Mutating a minibinder against a DUF995 domain-containing protein

The target was the DUF995 domain-containing protein of Methylovirgula sp. 4M-Z18, or possibly one domain of it.

Target sequence: MATAVAAIVPTAMAAQSETAKALAGKPLTGSELTQLYRNRTWIWDHGGGYFAAKDNTFNAWSGKGSSASYGEGVWFTASGGRLCFDAEWHSAQGNAPALTCFSHREKNGVIYQRREPAGAWYIFKHARVKHDDAYLKLQLGDRVAGHIPRIKERLASN

Starting minibinder: DDDDDDDDIIIEFLNSRLFKDKDGNLYRVYYFLVRYKGKFYYLVVYVDEKNGKIFKIRLKPFDKDQ

Modelled complex:
Amino acid sequence: MATAVAAIVPTAMAAQSETAKALAGKPLTGSELTQLYRNRTWIWDHGGGYFAAKDNTFNAWSGKGSSASYGEGVWFTASGGRLCFDAEWHSAQGNAPALTCFSHREKNGVIYQRREPAGAWYIFKHARVKHDDAYLKLQLGDRVAGHIPRIKERLASN
Amino acid sequence: DDDDDDDDIIIEFLNSRLFKDKDGNLYRVYYFLVRYKGKFYYLVVYVDEKNGKIFKIRLKPFDKDQ
């Protein structure tokens, strides 16, 4: 269950060099998190997740070819700078719910992120955005809707 | 070491949300982070909106001190 989510959600892993800086910062507010994620697709390796503003739905896909899975559920914010999504994931191995949260903290214009509960902190967004910032993987629009029907069809024929 | 589980259970409310199933029945889902004896769990509780009774619970530990 958590293992399937870990395989689907990106874990851009920096060393632990950013932990002290992140902890010296302050958590993003729910409003700041909403503005960061609303109506955007988080593009990750072999997939992505879309954070709809209209009704806080979350739709995602992950994986290659016959190992691809899709997720459907909701997203929300929580204290501590948390962006969370609770989704039912559908794969060839079956269906499983999972709740995934990422923490966000800001210091001096830099946003740090980690996967909860114990992932390493890394820079999500530099104060002056750099071309390889994970922040740039949040792209406006629903970029997952075109993938989900094909995965559903594949899983239904197996 | 502990009497009565050392009182180390910490429950943090994360959020809640109203859902409607395909038959139109309303239920509310509550999301919590639980810390107990150094381990973290997400606790998800489903409550029938009409009668206030819990009908489903998910409790998932994190692997290996994630």

Every structure and binding outcome described here was predicted by computation, and none was measured.

1. Carrying R58K, the binder was predicted to bind far more weakly than the starting design, which remained the working design. Arg58, on the binder's fourth strand, had formed a salt bridge with target Asp86 and rested against Pro97. Lysine only grazed Pro97, and the pose shifted. Since the charge was conserved, arginine's reach and forked guanidinium group probably mattered.

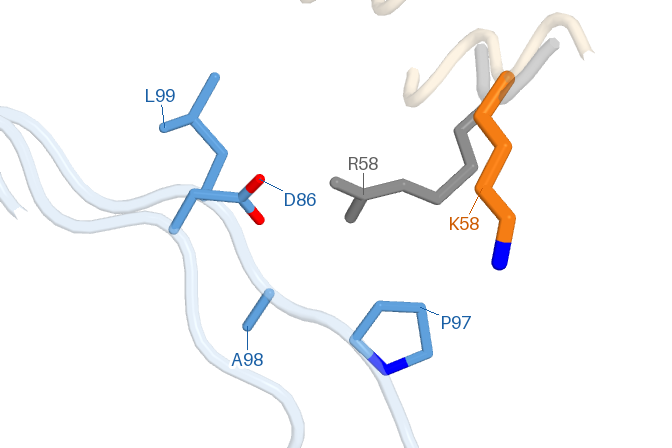
R58K beside target Asp86, Pro97 and Leu99, with the old side chain gray, the new one orange and target residues blue. Dashes in these pictures mark polar contacts in a single prediction; a bond that most other predictions lack is treated as absent in the text.

2. With Q66H, the predicted interface was worse than that of the working design. The binder's terminal glutamine had held no lasting contact, whereas histidine lay against target Trp89 and hydrogen-bonded through its backbone to Arg115. These added contacts did not explain the decline.

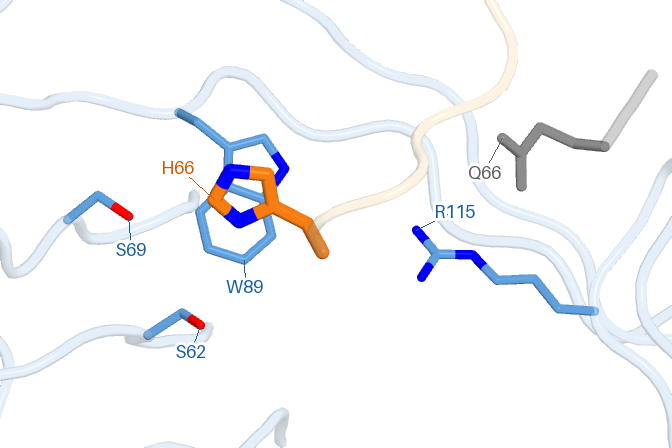
Q66H near target Trp89 and Arg115, with the old binder laid onto the new pose.

3. Y31M was computed to be highly unfavorable for binding. Tyr31, on the binder's second strand, had packed against target Phe76, Asp86 and Leu99 while hydrogen-bonding to Asp86. With methionine, the binder could not be placed reliably. A flexible thioether apparently could not replace a flat ring with a polar tip.

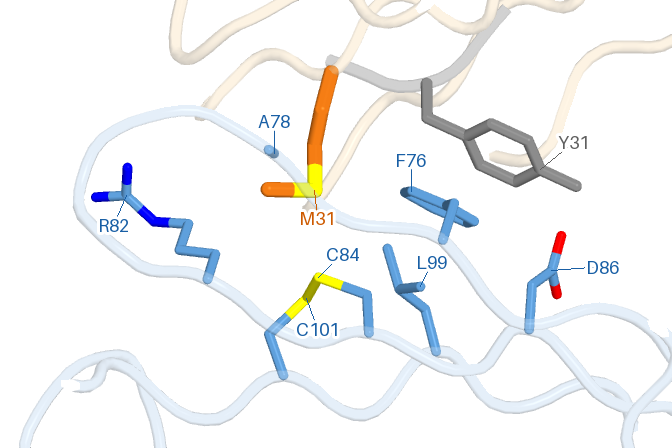
Y31M among target residues including Phe76, Asp86 and Leu99.

4. For R58Y, the predicted binding verdict was strongly unfavorable. Tyrosine still met target Pro97 but replaced the salt bridge to Asp86 with a hydrogen bond. The pose shifted, and binder Arg17 lost its bond to the target's Asp55 backbone while binder Phe19 left target Val74. Taken with the lysine variant, this suggested that the site needed both arginine's charge and its shape.

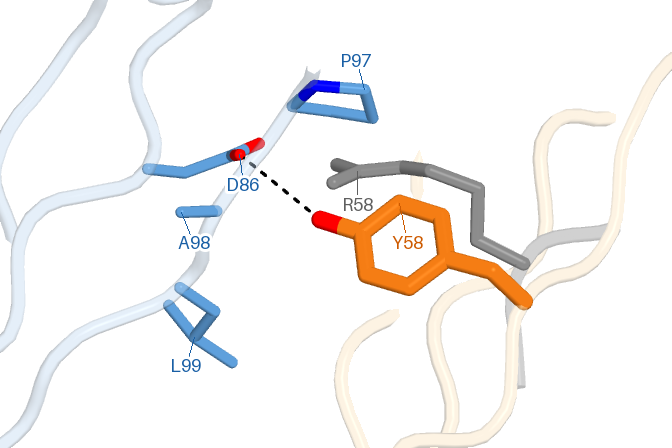
R58Y beside target Asp86, Pro97, Ala98 and Leu99.

5. Carrying F40G, the binder was expected to bind more weakly than the working design. Phe40, on its third strand, had leaned on target Pro117, and glycine kept no stable contact. Aromatic faces pair well with proline rings, so the lost packing was a plausible cause, although glycine may also have loosened the strand.

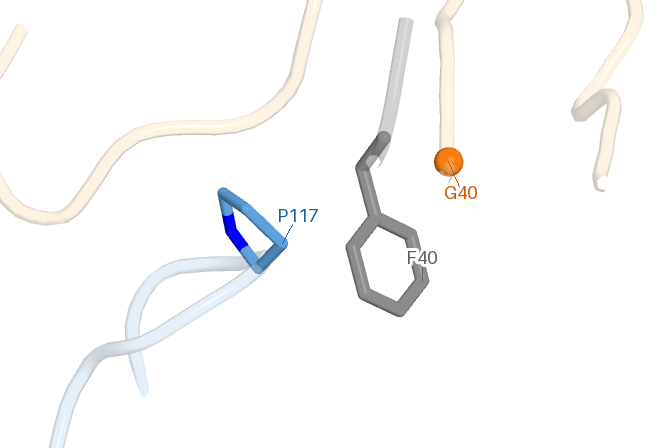
F40G beside target Pro117.

6. The modelled interface for L14N was much worse than that of the working design. Leu14, on the binder's first strand, had nestled against target Ala78 and Arg82; the asparagine variant found no dependable binding pose. Alanine's methyl group and arginine's hydrocarbon stem probably suited a nonpolar partner better than an amide.

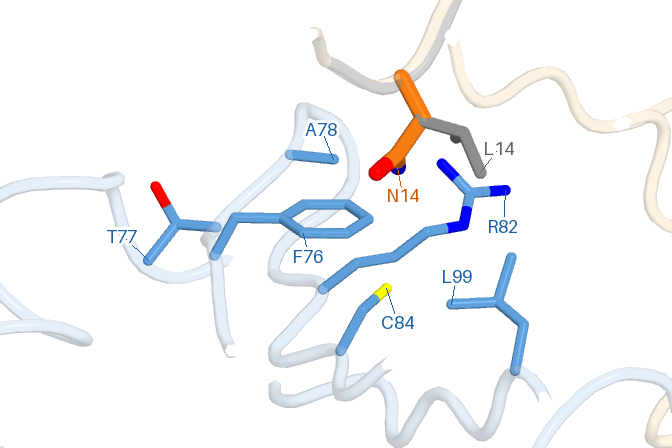
L14N near target Phe76, Ala78 and Arg82, with the variant laid onto the earlier design's pose.

7. K60Y was predicted to be very unfavorable against this target. Lys60, on the binder's fourth strand, had no consistent partner. Tyrosine spread over target Pro97, Ala98 and Leu99, but nearby binder Arg58 lost its salt bridge to target Asp86. The new packing seemed a poor exchange for that ion pair.

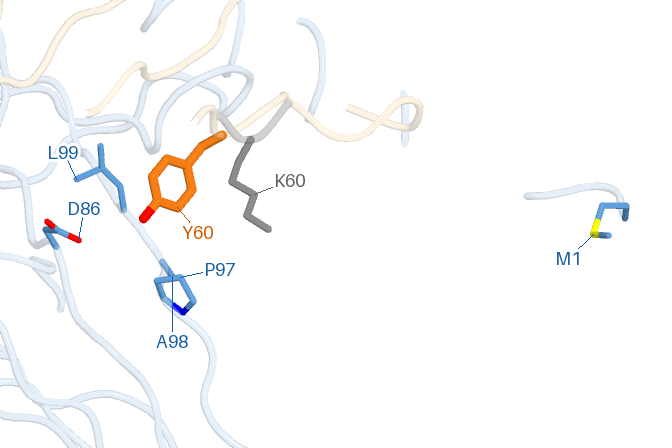
K60Y beside target Asp86, Pro97, Ala98 and Leu99.

8. For D65F, the computed verdict on binding was unfavorable. Asp65, in the binder's C-terminal loop, had only brushed target Ala118. Phenylalanine reached target Trp44, Phe85, Thr100, Phe102 and Arg115 as the pose shifted. Such largely aromatic surroundings would ordinarily suit it, so the contacts left the result unexplained.

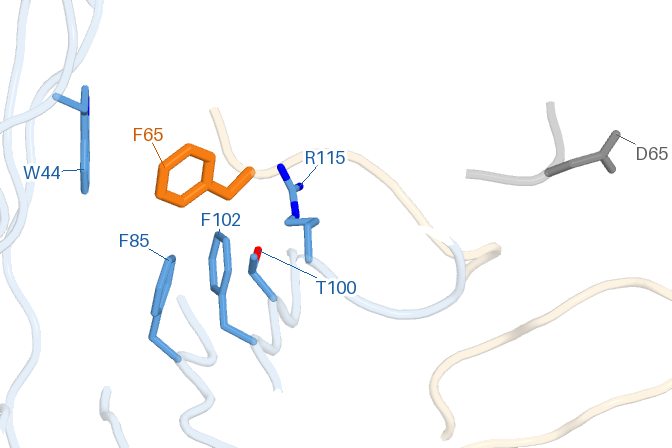
D65F among target Trp44, Phe85 and Phe102, with the old binder laid onto the new pose.

9. With Y31F, the design was predicted to be a far weaker binder than the working design. The mutation removed only the hydroxyl that had bonded to target Asp86, sparing the ring that had met Phe76 and Leu99, yet no trustworthy pose emerged. Methionine also lacked this group, which pointed to the hydrogen bond as an anchor.

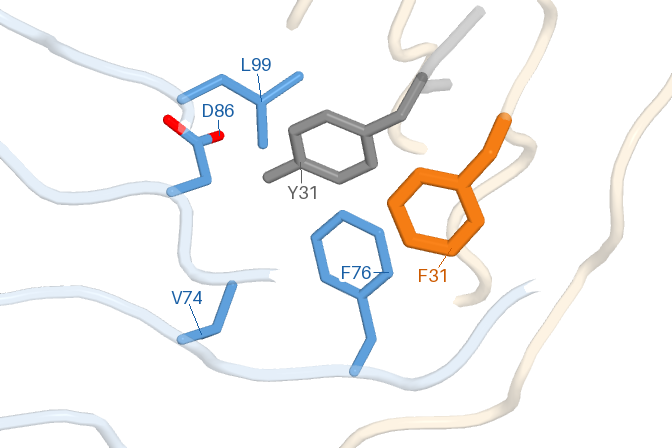
Y31F beside target Val74, Phe76, Asp86 and Leu99.

10. The predicted interface for D6P was about equal to that of the working design, and the mutation was not kept. Neither aspartate nor proline engaged the target steadily from this point in the binder's acidic N-terminal loop, which may explain the tolerance.

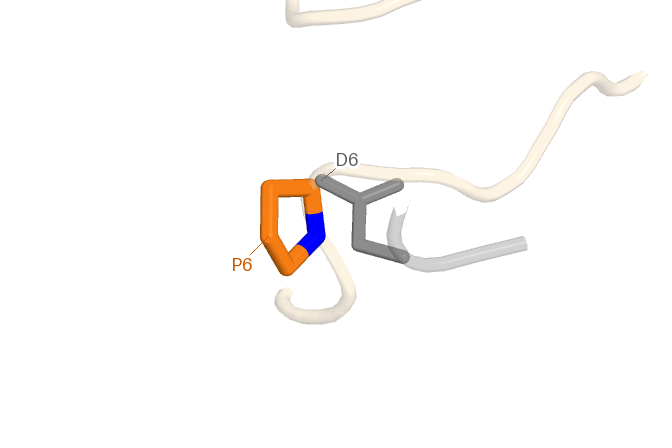
D6P, with the old binder laid onto the new pose and no target residue close enough to draw.

11. R17F + Y31W + Q66W was modelled as highly unfavorable for binding, and the binder docked differently. First-strand Arg17 had touched target Val74 and bonded to the Asp55 backbone; phenylalanine instead met Ala78, Arg82, Cys84 and Cys101. Binder Trp31 lay on target Leu99, Cys101 and Pro117 without the Asp86 bond, while binder position 66 stayed unengaged. Losing two directional bonds may have hurt, but no single mutation could be blamed.

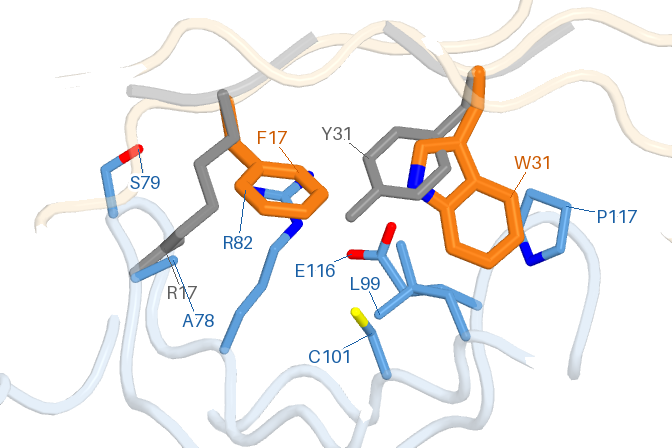
R17F + Y31W near target Ala78, Arg82, Leu99 and Pro117, with the old binder laid onto the new pose.

12. For K60I, the predicted binding verdict was strongly unfavorable. Isoleucine replaced an unengaged lysine and merely skimmed target Leu99. In the shifted pose, binder Arg17 moved from target Val74 to Asn56, and binder Tyr31 lost its packing on target Leu99. As with tyrosine here, a more hydrophobic residue seemed to disturb contacts elsewhere.

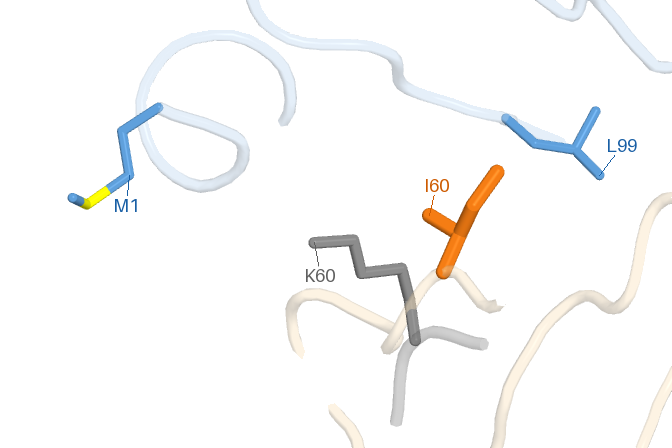
K60I beside target Met1 and Leu99.

13. Carrying F62H, the binder was expected to bind about as well as the working design, which stayed unchanged. Phe62, in the loop after the binder's fourth strand, had rested on target Pro117, and histidine did likewise. Either flat ring apparently served, despite the difference in polarity.

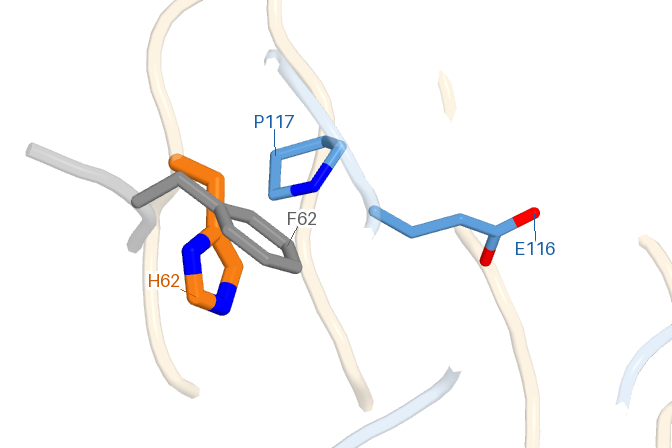
F62H beside target Glu116 and Pro117.

14. The computed interface for E12Y + N15R + Y31W was worse than that of the working design, and the binder sat differently. Its first-strand position 12 traded a hydrogen bond to target Ser79 and a salt bridge with Arg82 for contacts with Asp55, Asn56 and Val74. Binder position 15 left target Phe76 and the Thr77 backbone for Pro97 and salt bridges with Asp86 and Glu88. Binder Trp31 held no lasting contact. The new ion pairs apparently did not repay the losses, though individual effects could not be separated.

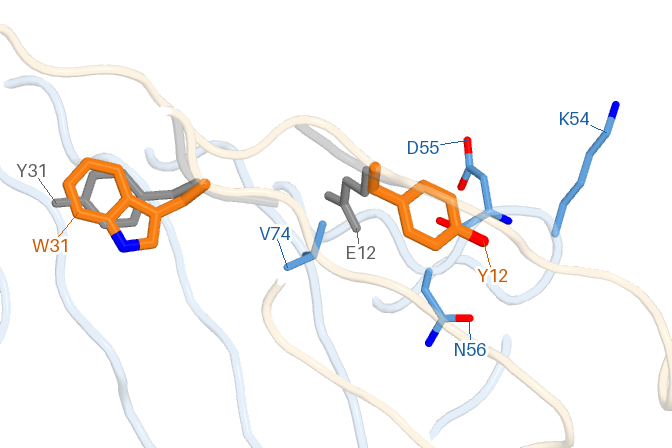
E12Y + Y31W with target Asp55, Asn56 and Val74, the old binder being laid onto the new pose.

15. F62W was predicted to be favorable for binding, and this variant became the working design. Tryptophan kept the contact with target Pro117, extended to Cys101 and Glu116, and hydrogen-bonded to the Leu99 backbone. As the pose shifted, binder Tyr42 exchanged target Cys101 and Glu116 for packing on Ala98 and bonds to the Pro97 and Leu99 backbones, and binder Glu12 released target Ser79. The indole probably helped by covering more surface than phenylalanine or histidine while offering a hydrogen-bond donor.

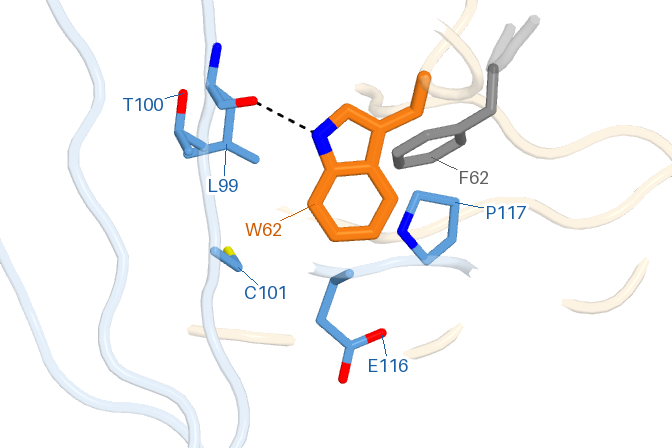
F62W beside target Leu99, Cys101, Glu116 and Pro117.

16. For D8V, the modelled binding verdict was strongly unfavorable relative to the new working design. Neither residue at this N-terminal loop position held onto the target, yet the pose shifted. Binder Arg17, Phe40 and Tyr42 lost their respective links to target Asp55, Pro117 and Pro97, although other contacts formed, including binder Glu12 with target Ser79. The effect appeared indirect, with no local contact to explain it.

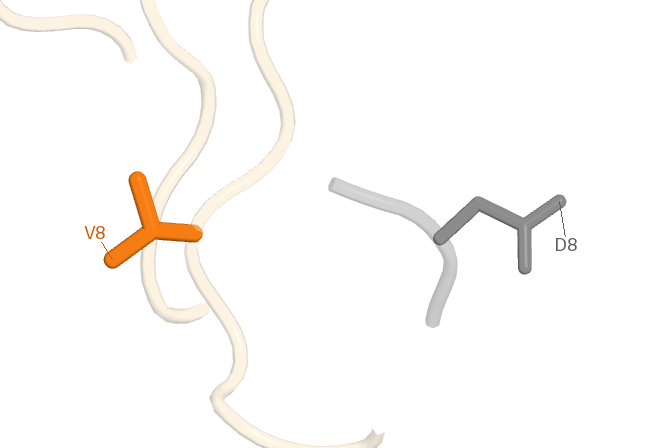
D8V, with the old binder laid onto the new pose and no target residue close enough to draw.

17. Carrying R58K, now alongside Trp62, the binder was predicted to bind more weakly than the working design. Lysine again gave up the salt bridge to target Asp86 and scarcely reached Pro97, while binder Arg17 lost its bond to the target's Asp55 backbone. The preference for arginine thus held in both backgrounds.

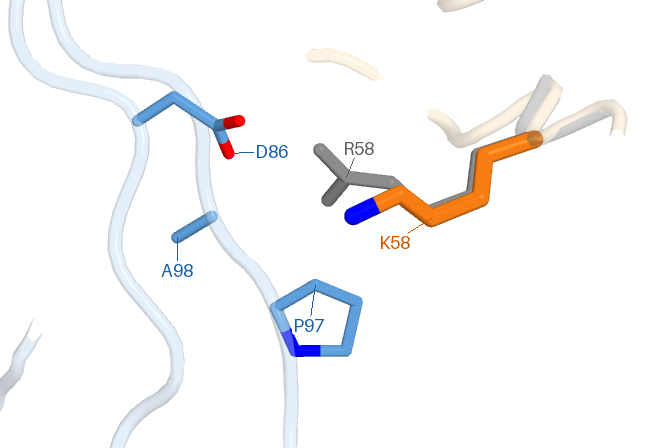
R58K beside target Asp86, Pro97 and Ala98.

18. The predicted interface for F40Y + K60Q + K64P was better than that of the working design, and all three mutations were kept. Binder Tyr40 retained target Pro117 and added Ala118, while binder Pro64, like the lysine before it, only brushed target Arg115. Binder Gln60 gained packing on target Ala98 and Leu99 and a bond to the Leu99 backbone, a role well suited to an amide. Elsewhere, binder Leu33 reached target Pro117, and binder Tyr42 gave up its newer contacts for target Cys101 and the Glu116 backbone. No variant isolated any one mutation's contribution.

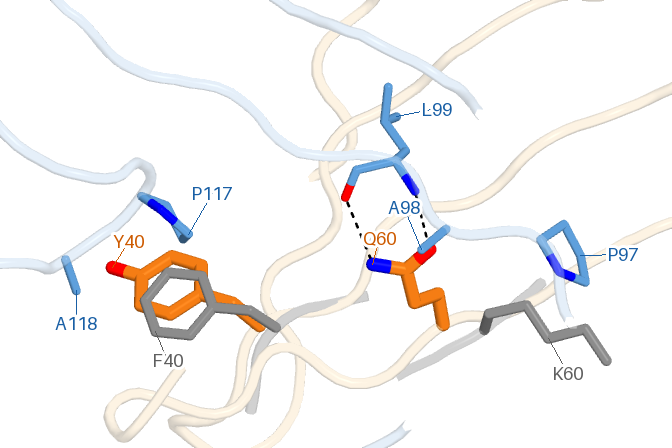
F40Y + K60Q beside target Ala98, Leu99, Pro117 and Ala118.

The best design overall carried F40Y + K60Q + F62W + K64P. It had a confidently modelled interface and was predicted to bind far better than the starting design.

Final sequence: DDDDDDDDIIIEFLNSRLFKDKDGNLYRVYYFLVRYKGKYYYLVVYVDEKNGKIFKIRLQPWDPDQ

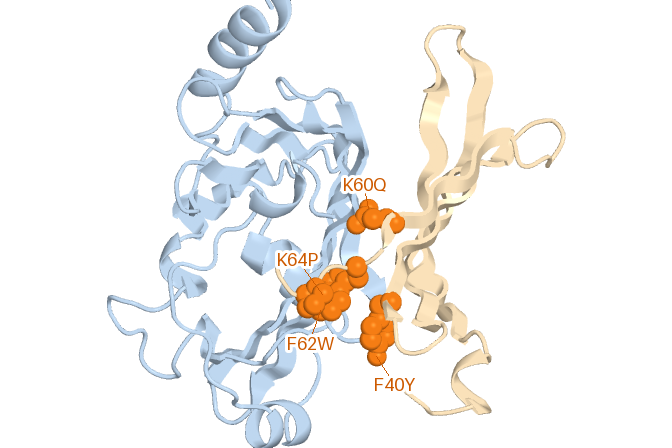
The final complex, with the target pale blue, the binder pale orange and side chains that differ from the start as orange spheres.

The predictions favored a binder that met target Asp86 twice, with a tyrosine hydroxyl from position 31 and an arginine salt bridge from position 58, and that set a nonpolar leucine at position 14 against target Ala78 and Arg82. Binder Glu12, Asn15, Arg17 and Phe19 completed the first strand's contacts, and Tyr42 reached target Leu99, Cys101 and Glu116, but none of these five was mutated alone. Around target Pro117, the predictions favored aromatic rings at binder positions 40 and 62, with tryptophan the best of those tried at 62. Glutamine at 60 was favored as part of a set with Tyr40 and Pro64.

The changes to avoid, by the same predictions, were substitutions at binder positions 31 and 58, even conservative ones, along with asparagine at 14, glycine at 40, and tyrosine or isoleucine at 60. The terminal loops were not freely mutable either: valine at 8, phenylalanine at 65 and histidine at 66 all weakened predicted binding, the last two despite gaining contacts.